# Fitting a nanobody to a DUF177 protein

An arginine juts from a β-strand of the Rubrivirga DUF177 domain-containing protein, offering a binder charge, hydrogen bonds and a long stem to lean on. The structures and binding effects described here were all computed, not measured.

Target: MFRVRIAPLPDGLHQETHHPSAEDLGLDPEVFSGIEVDLRLDVAERRVLAAYTARATARLECDRTLEMYDEPVEADHAVLFSADAQPDGDDPDDDLLPLDADALAIDLTAPVHDTLLLALPLRRVSPAARAAEIPTTFGEPDDDDDSPADHRWAALRGLRPDGDPDSSD

Starting nanobody: QVQLVESGGGLVRPGGSLRLSCAASGSISSIVSMGWYRQAPGKQRELVARIILGNYKDYADSVKGRFTISRDNAKNAVYLQMNSLKPEDTAVYYCNAEPASPSAGDYWGQGTQVTVSS

Modelled complex:
């Protein structure tokens, strides 16, 4: 659960930084770590607007090398908690949530969970694999290194079978 | 980067009406609210009206029932219909857009003068 207290807050703008665990958000701790939520609350009697940036480190498997790597992820989102929200309307709005008149806190678990899941890249290519894909100009055969033939670095010192993760980090 | 362009200000007699327009361009998908603030000479800038998350409308008490904010999603624009104008409504009206990022500053238009006078 990631709940943010609102009871002591006067009306107006408030800035808070929170560090929920992956477990607090119902996220896989093998994937998400170092979670930080920079939160701006706009508090009024009948509503609270919560705008935030969620940041984390995601441990992902590279689509090309199958090695594990760490990727910083971040995304912005906002939700409105309102006393006027209808919880069972015909067209539910994920960004509009009910606010009880005596609420002491707001629950940001689901919004932040979804924000971080949606921040994961669709194409997962490690920094090492991205650097190997930076093209050298093919029209310059004596240009720099021997990149066009580099997969032949299956020479003794650099050859790694599939499934052998990069240990550099 | 969001740019806001306002129009529609002017001089009007008490009881009259004006319609302000604000068109947004640039990275508008990150905007969580749009609306108007106003500033009269010697006074602090104050909220007039805004639309939050495209749906929720927030009005200053002094304009409730007289002003109506609306949005045209196809044009990325918001409008302020101002009816039953009073001399106290005289101010420079600024379009404002609030980004989702808590560390980013708000975006502001150049302002448009509204003068209510006999």
């Amino acid at each position: 659960m990631f709940r943010v207290r609102i009871a002591p807050l006067p009306d107006g703008l408030h800035q808070e930084t929170h560090h929920p665990s992956a477990e607090d958000l119902g996220l896989d701790p093998e994937v998400f770590s170092g979670i930080e939520v920079d939160l701006r609350l706009d508090v009024a009697e009948r509503r609270v607007l919560a705008a935030y940036t969620a940041r984390a480190t995601a441990r992902l498997e590279c689509d090309r090398t199958l090695e594990m790597y760490d990727e910083p992820v971040e995304a912005d989102h906002a939700v409105l908690f309102s006393a006027d929200a209808q919880p069972d309307g015909d067209d539910p709005d994920d960004d509009l949530l009910p606010l009880d008149a005596d609420a002491l806190a707001i629950d940001l678990t689901a919004p932040v969970h979804d924000t971080l899941l949606l921040a994961l890249p669709l194409r997962r290519v490690s920094p090492a694999a991205r650097a190997a894909e930076i093209p050298t100009t093919f029209g310059e055969p004596d240009d720099d290194d021997d990149s066009p033939a580099d997969h032949r670095w299956a020479a003794l010192r650099g050859l790694r079978p599939d499934g052998d993760p990069d240990s550099s980090d | 980067q969001v740019q806001l362009v306002e129009s529609g200000g002017g001089l009007v007699r008490p009881g009259g009406s004006l319609r302000l327009s604000c068109a947004a361009s640039g990275s508008i998908s990150s905007i969580v609210s749009m609306g108007w603030y106003r500033q009269a000479p010697g006074k602090q800038r104050e909220l007039v009206a805004r639309i939050i998350l495209g749906n929720y409308k927030d009005y200053a008490d002094s304009v409730k029932g007289r002003f109506t904010i609306s949005r045209d999603n196809a044009k990325n624009a918001v409008y302020l219909q101002m009816n039953s104008l009073k001399p106290e409504d005289t101010a420079v009206y600024y379009c404002n857009a609030e980004p989702a990022s808590p560390s980013a500053g708000d975006y502001w238009g150049q302002g448009t003068q509204v003068t209510v006078s006999s």

Numbering is sequential along each chain, with no antibody scheme. At the start, the binder's CDR3 met that arginine, target Arg40, through Glu98, Pro99 and Pro102. In CDR2, Ile52 and Leu53 covered the target's hydrophobic Leu49, Ala78, Val79 and Leu80, while binder Arg50 and Asp58 paired with target Asp42 and Arg47, respectively. Each candidate was compared with the incumbent, the best design so far.

## 1. S101R/P102L

S101R/P102L strengthened predicted binding, and this candidate became the incumbent. In CDR3, serine had only grazed the target, whereas arginine formed salt bridges with target Glu74 and Asp76, despite nearby Arg55. Leucine kept proline's contacts with target Asp38 and Arg40 but traded Tyr52 and Thr53 for Leu39 and Ala51.

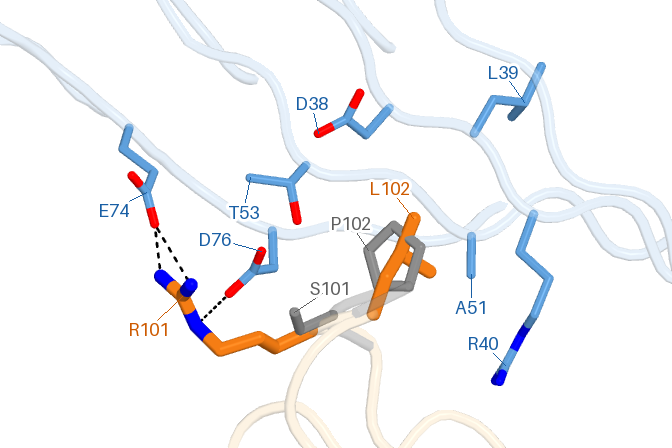
S101R/P102L, with old side chains gray, new ones orange and target residues, including Arg40, Glu74 and Asp76, blue. Each close-up shows one of several predicted models, with close polar atoms joined by dashes; a bond that most other predictions lack is treated as absent in the text.

## 2. A100I

A100I was expected to enhance affinity and was kept. Isoleucine rested against target Asp76 and His77, which alanine had hardly reached, and its backbone hydrogen-bonded to Arg40. The larger CDR3 side chain probably filled spare room.

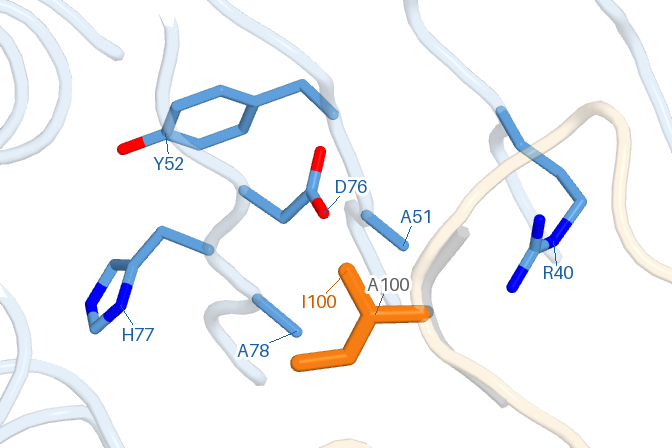
A100I near target Asp76 and His77, with the old binder overlaid on the new pose.

## 3. L102P

With L102P, predicted binding was stronger, so the restored proline stayed. It regained target Tyr52 and made backbone hydrogen bonds with Gln15 and Arg40, perhaps by stiffening CDR3. This suggests that S101R drove the first candidate's gain.

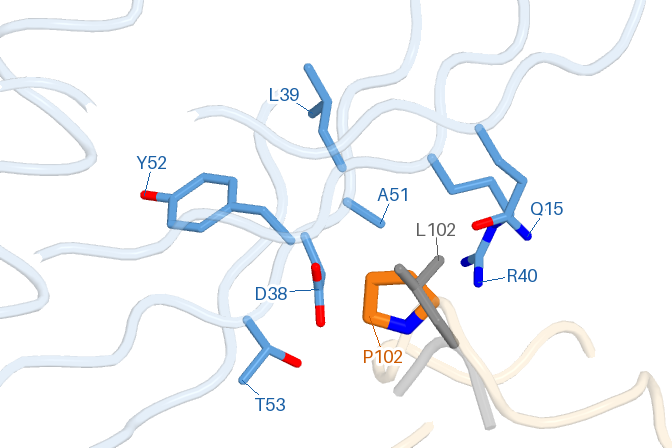
L102P beside target Gln15, Arg40 and Tyr52.

## 4. L53I

The CDR2 swap L53I weakened predicted binding and was dropped. Leucine lay against target Val79 and Leu80, and isoleucine added Leu49 and Ala78, so the contacts do not explain the loss.

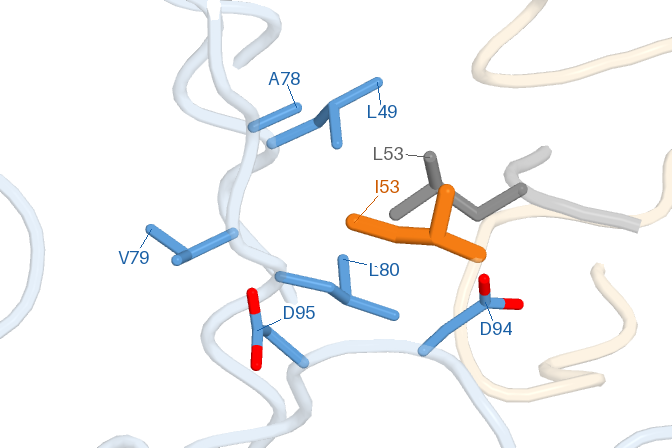
L53I among target Leu49, Ala78, Val79 and Leu80.

## 5. R101H/A104Y

R101H/A104Y was expected to reduce affinity, and the incumbent stood. Histidine hydrogen-bonded to target Asp76 but lacked arginine's salt bridges to Glu74 and Asp76. Further along CDR3, tyrosine only brushed target Arg40, where alanine had made no lasting contact. Lost charge pairing is a plausible cause, though the swaps came together and the pose shifted.

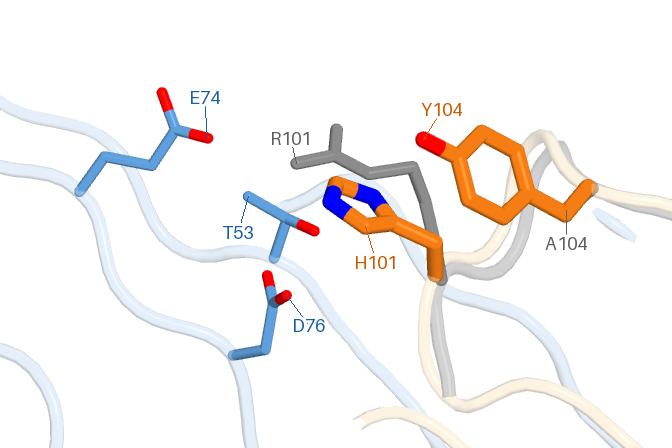
R101H/A104Y with target Glu74 and Asp76, the old binder overlaid on the new pose.

## 6. L53T

Predicted binding was weaker with L53T, which was discarded. Threonine hydrogen-bonded to the backbone of target Ala78 but gave up Leu80. The pose moved, and binder Arg50 lost its salt bridge to target Asp42. A small polar residue probably suited this greasy patch poorly.

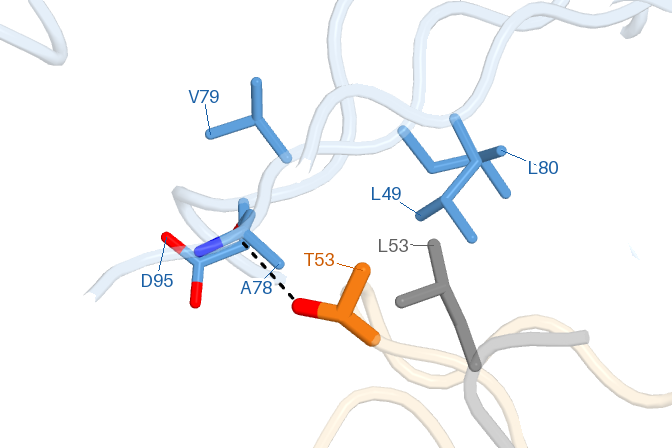
L53T facing target Ala78, Val79 and Leu80.

## 7. L53I/K57P/E98Q

L53I/K57P/E98Q gave stronger predicted binding and a new incumbent. Isoleucine added target Leu49, Ala78 and Asp95 to leucine's contacts, while CDR2 position 57 stayed off the interface. In CDR3, glutamine still leaned on target Arg40, shedding both glutamate's salt bridge there and its like-charge encounter with Asp42. Since L53I alone had lost, the other swaps or the combination presumably mattered.

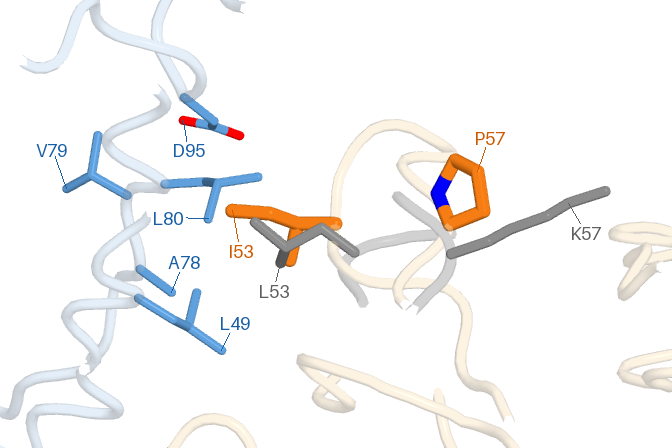
The L53I and K57P swaps, with target Leu49, Leu80 and Asp95.

## 8. P99D

P99D left predicted binding essentially unchanged and was not adopted. Both residues hydrogen-bonded to target Arg40 through the CDR3 backbone, which may explain why the side chain mattered little.

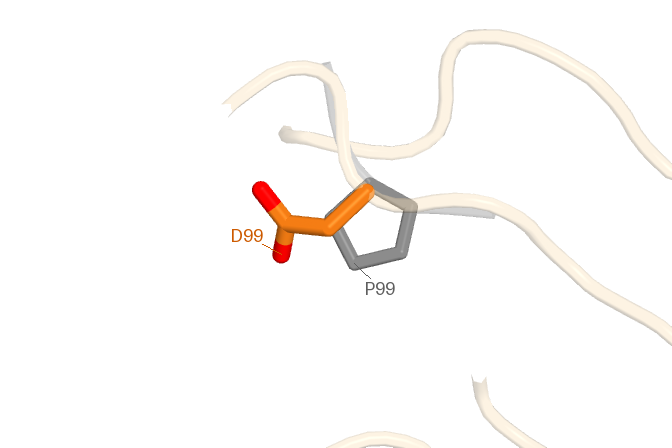
P99D, with no target residue near enough to draw.

## 9. R50N/Y56K

R50N/Y56K was expected to reduce affinity sharply and was rejected. Asparagine lost arginine's salt bridge to target Asp42. Lysine abandoned tyrosine's contacts with target Leu80 and Leu96 and merely skimmed Asp84. CDR2 thus lost a charge pair and hydrophobic cover together, and either could have been costly.

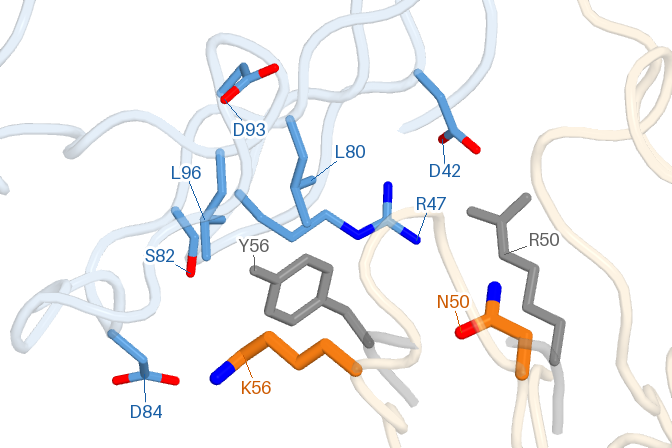
R50N/Y56K near target Asp42, Arg47, Leu80 and Leu96.

## 10. G54A

Predicted binding grew stronger with G54A, which was carried forward. Glycine had no stable contact, whereas alanine reached target Leu96, which binder Tyr56 left for target Arg47. The methyl group may have added hydrophobic contact or steadied CDR2.

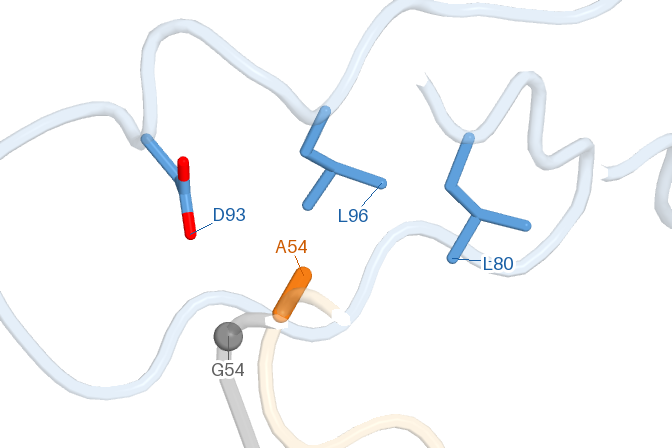
G54A beside target Leu80, Asp93 and Leu96.

## 11. R50G

R50G weakened predicted binding, leaving the incumbent in place. The salt bridge to target Asp42 vanished, and binder Ala54 and Tyr56 lost contacts too. Arginine's charge pairing apparently outweighed its closeness to the target's positive Arg47.

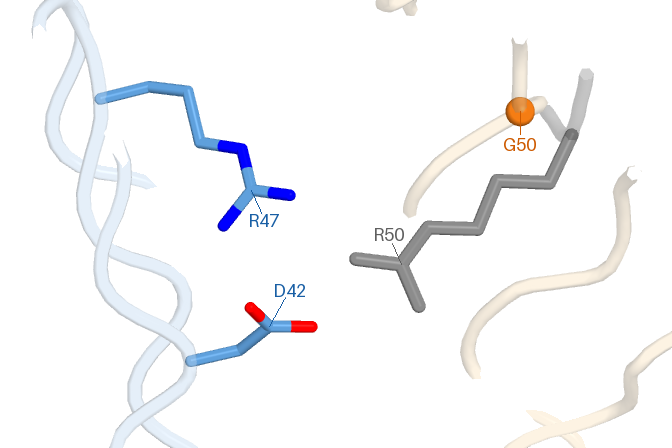
R50G opposite target Asp42 and Arg47.

## 12. M34L

M34L made no appreciable difference to predicted affinity and was set aside. Neither side chain at this CDR1 position engaged the target consistently.

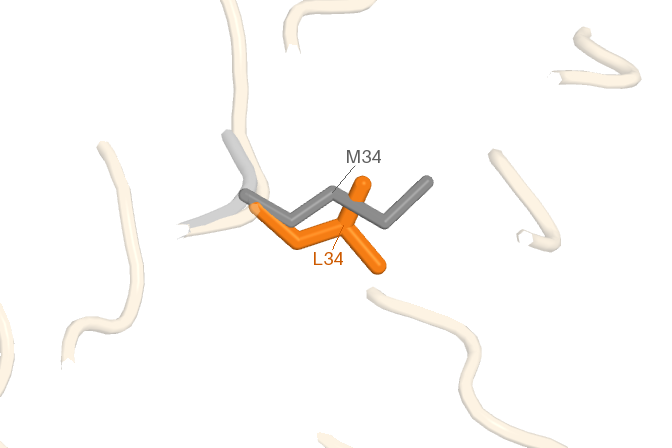
M34L, with no target residue within drawing range.

## 13. I28L/S30G/V32A

The CDR1 swaps I28L/S30G/V32A were expected to enhance affinity, and all were kept. Binder positions 28 and 30 made no lasting contact before or after, and alanine, like valine, only grazed target Arg40 and Leu49. The contacts leave this gain unexplained.

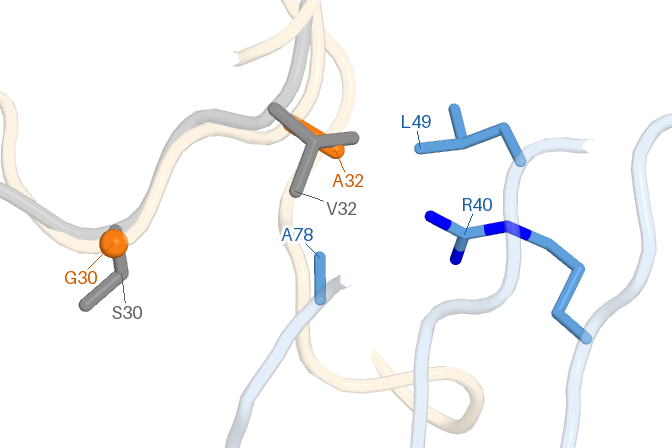
The S30G and V32A swaps, with target Arg40, Leu49 and Ala78.

## 14. I53L/I100V/R101T

For I53L/I100V/R101T, predicted binding was weaker, and the incumbent held. Leucine exchanged target Leu80 for Asp95, while valine preserved isoleucine's contacts with Asp76, His77 and Ala78. Threonine hydrogen-bonded to target Asp76 and Arg40 but forfeited arginine's salt bridges. That echoed candidate 5, though again the swap was not isolated.

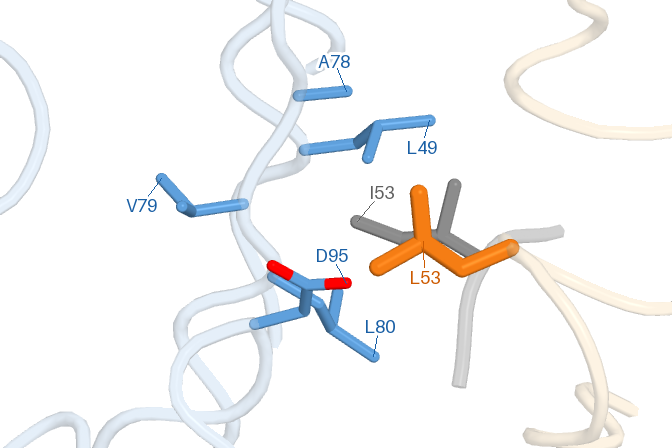
The I53L swap among target Leu49, Val79, Leu80 and Asp95.

## 15. Y56F/P99V/P102D

Y56F/P99V/P102D made predicted binding far weaker and was dropped. Phenylalanine, lacking tyrosine's hydroxyl, lost a hydrogen bond to target Asp84 and traded Arg47 for Leu96. Valine retained the backbone bond to target Arg40. Aspartate scarcely met that arginine and lost proline's contact with target Tyr52. No single swap can be blamed.

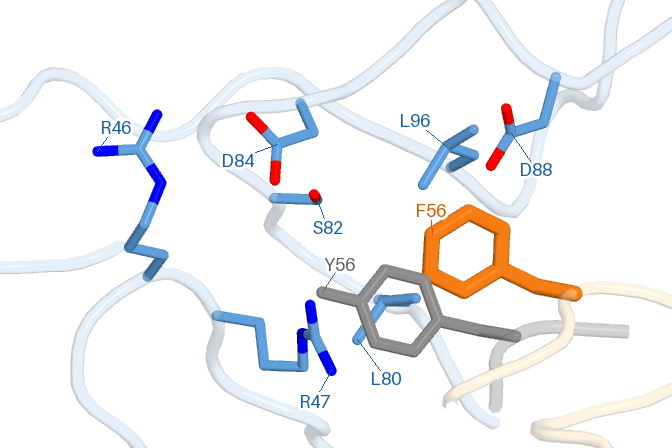
The Y56F swap near target Arg47, Leu80, Asp84 and Leu96.

## What this target wants

Candidate 13 was the best overall, with far stronger predicted binding than the start and a confidently modelled interface. It carried I28L/S30G/V32A/L53I/G54A/K57P/E98Q/A100I/S101R.

Final nanobody: QVQLVESGGGLVRPGGSLRLSCAASGSLSGIASMGWYRQAPGKQRELVARIIIANYPDYADSVKGRFTISRDNAKNAVYLQMNSLKPEDTAVYYCNAQPIRPSAGDYWGQGTQVTVSS

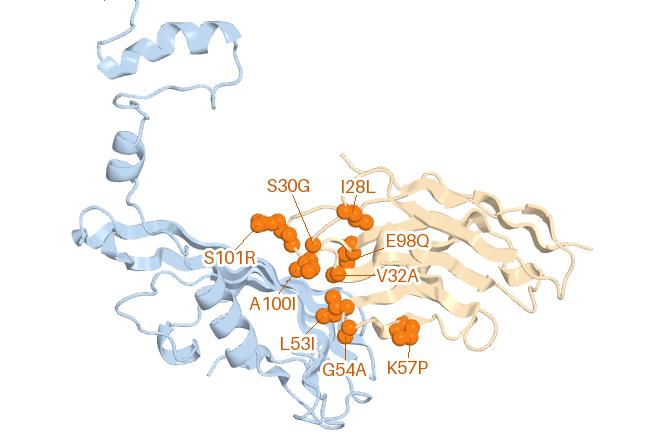
The final complex, with the target pale blue, the binder pale orange and changed side chains as orange spheres.

In the binder's CDR3, the predictions favor a bulky hydrophobic residue at 100 against target Asp76, His77 and Ala78, arginine at 101 for target Glu74 and Asp76, and proline at 102. Target Arg40 needed no salt bridge in the best model, where binder Gln98, Pro102 and the Pro99 backbone held it.

In CDR2, they favor arginine at 50 for target Asp42, aliphatic residues at 52 and 53 over target Leu49 and Leu80, and alanine at 54. Tyrosine at 56 supplied both a ring for packing and a hydroxyl for target Asp84. Binder Asp58 paired with target Arg47 but, like Ile52, was never varied.

The predictions argue against removing either interface arginine, putting a small polar residue at 53, or replacing binder Tyr56 or Pro102, although the evidence at 56 and 101 came only from combined swaps.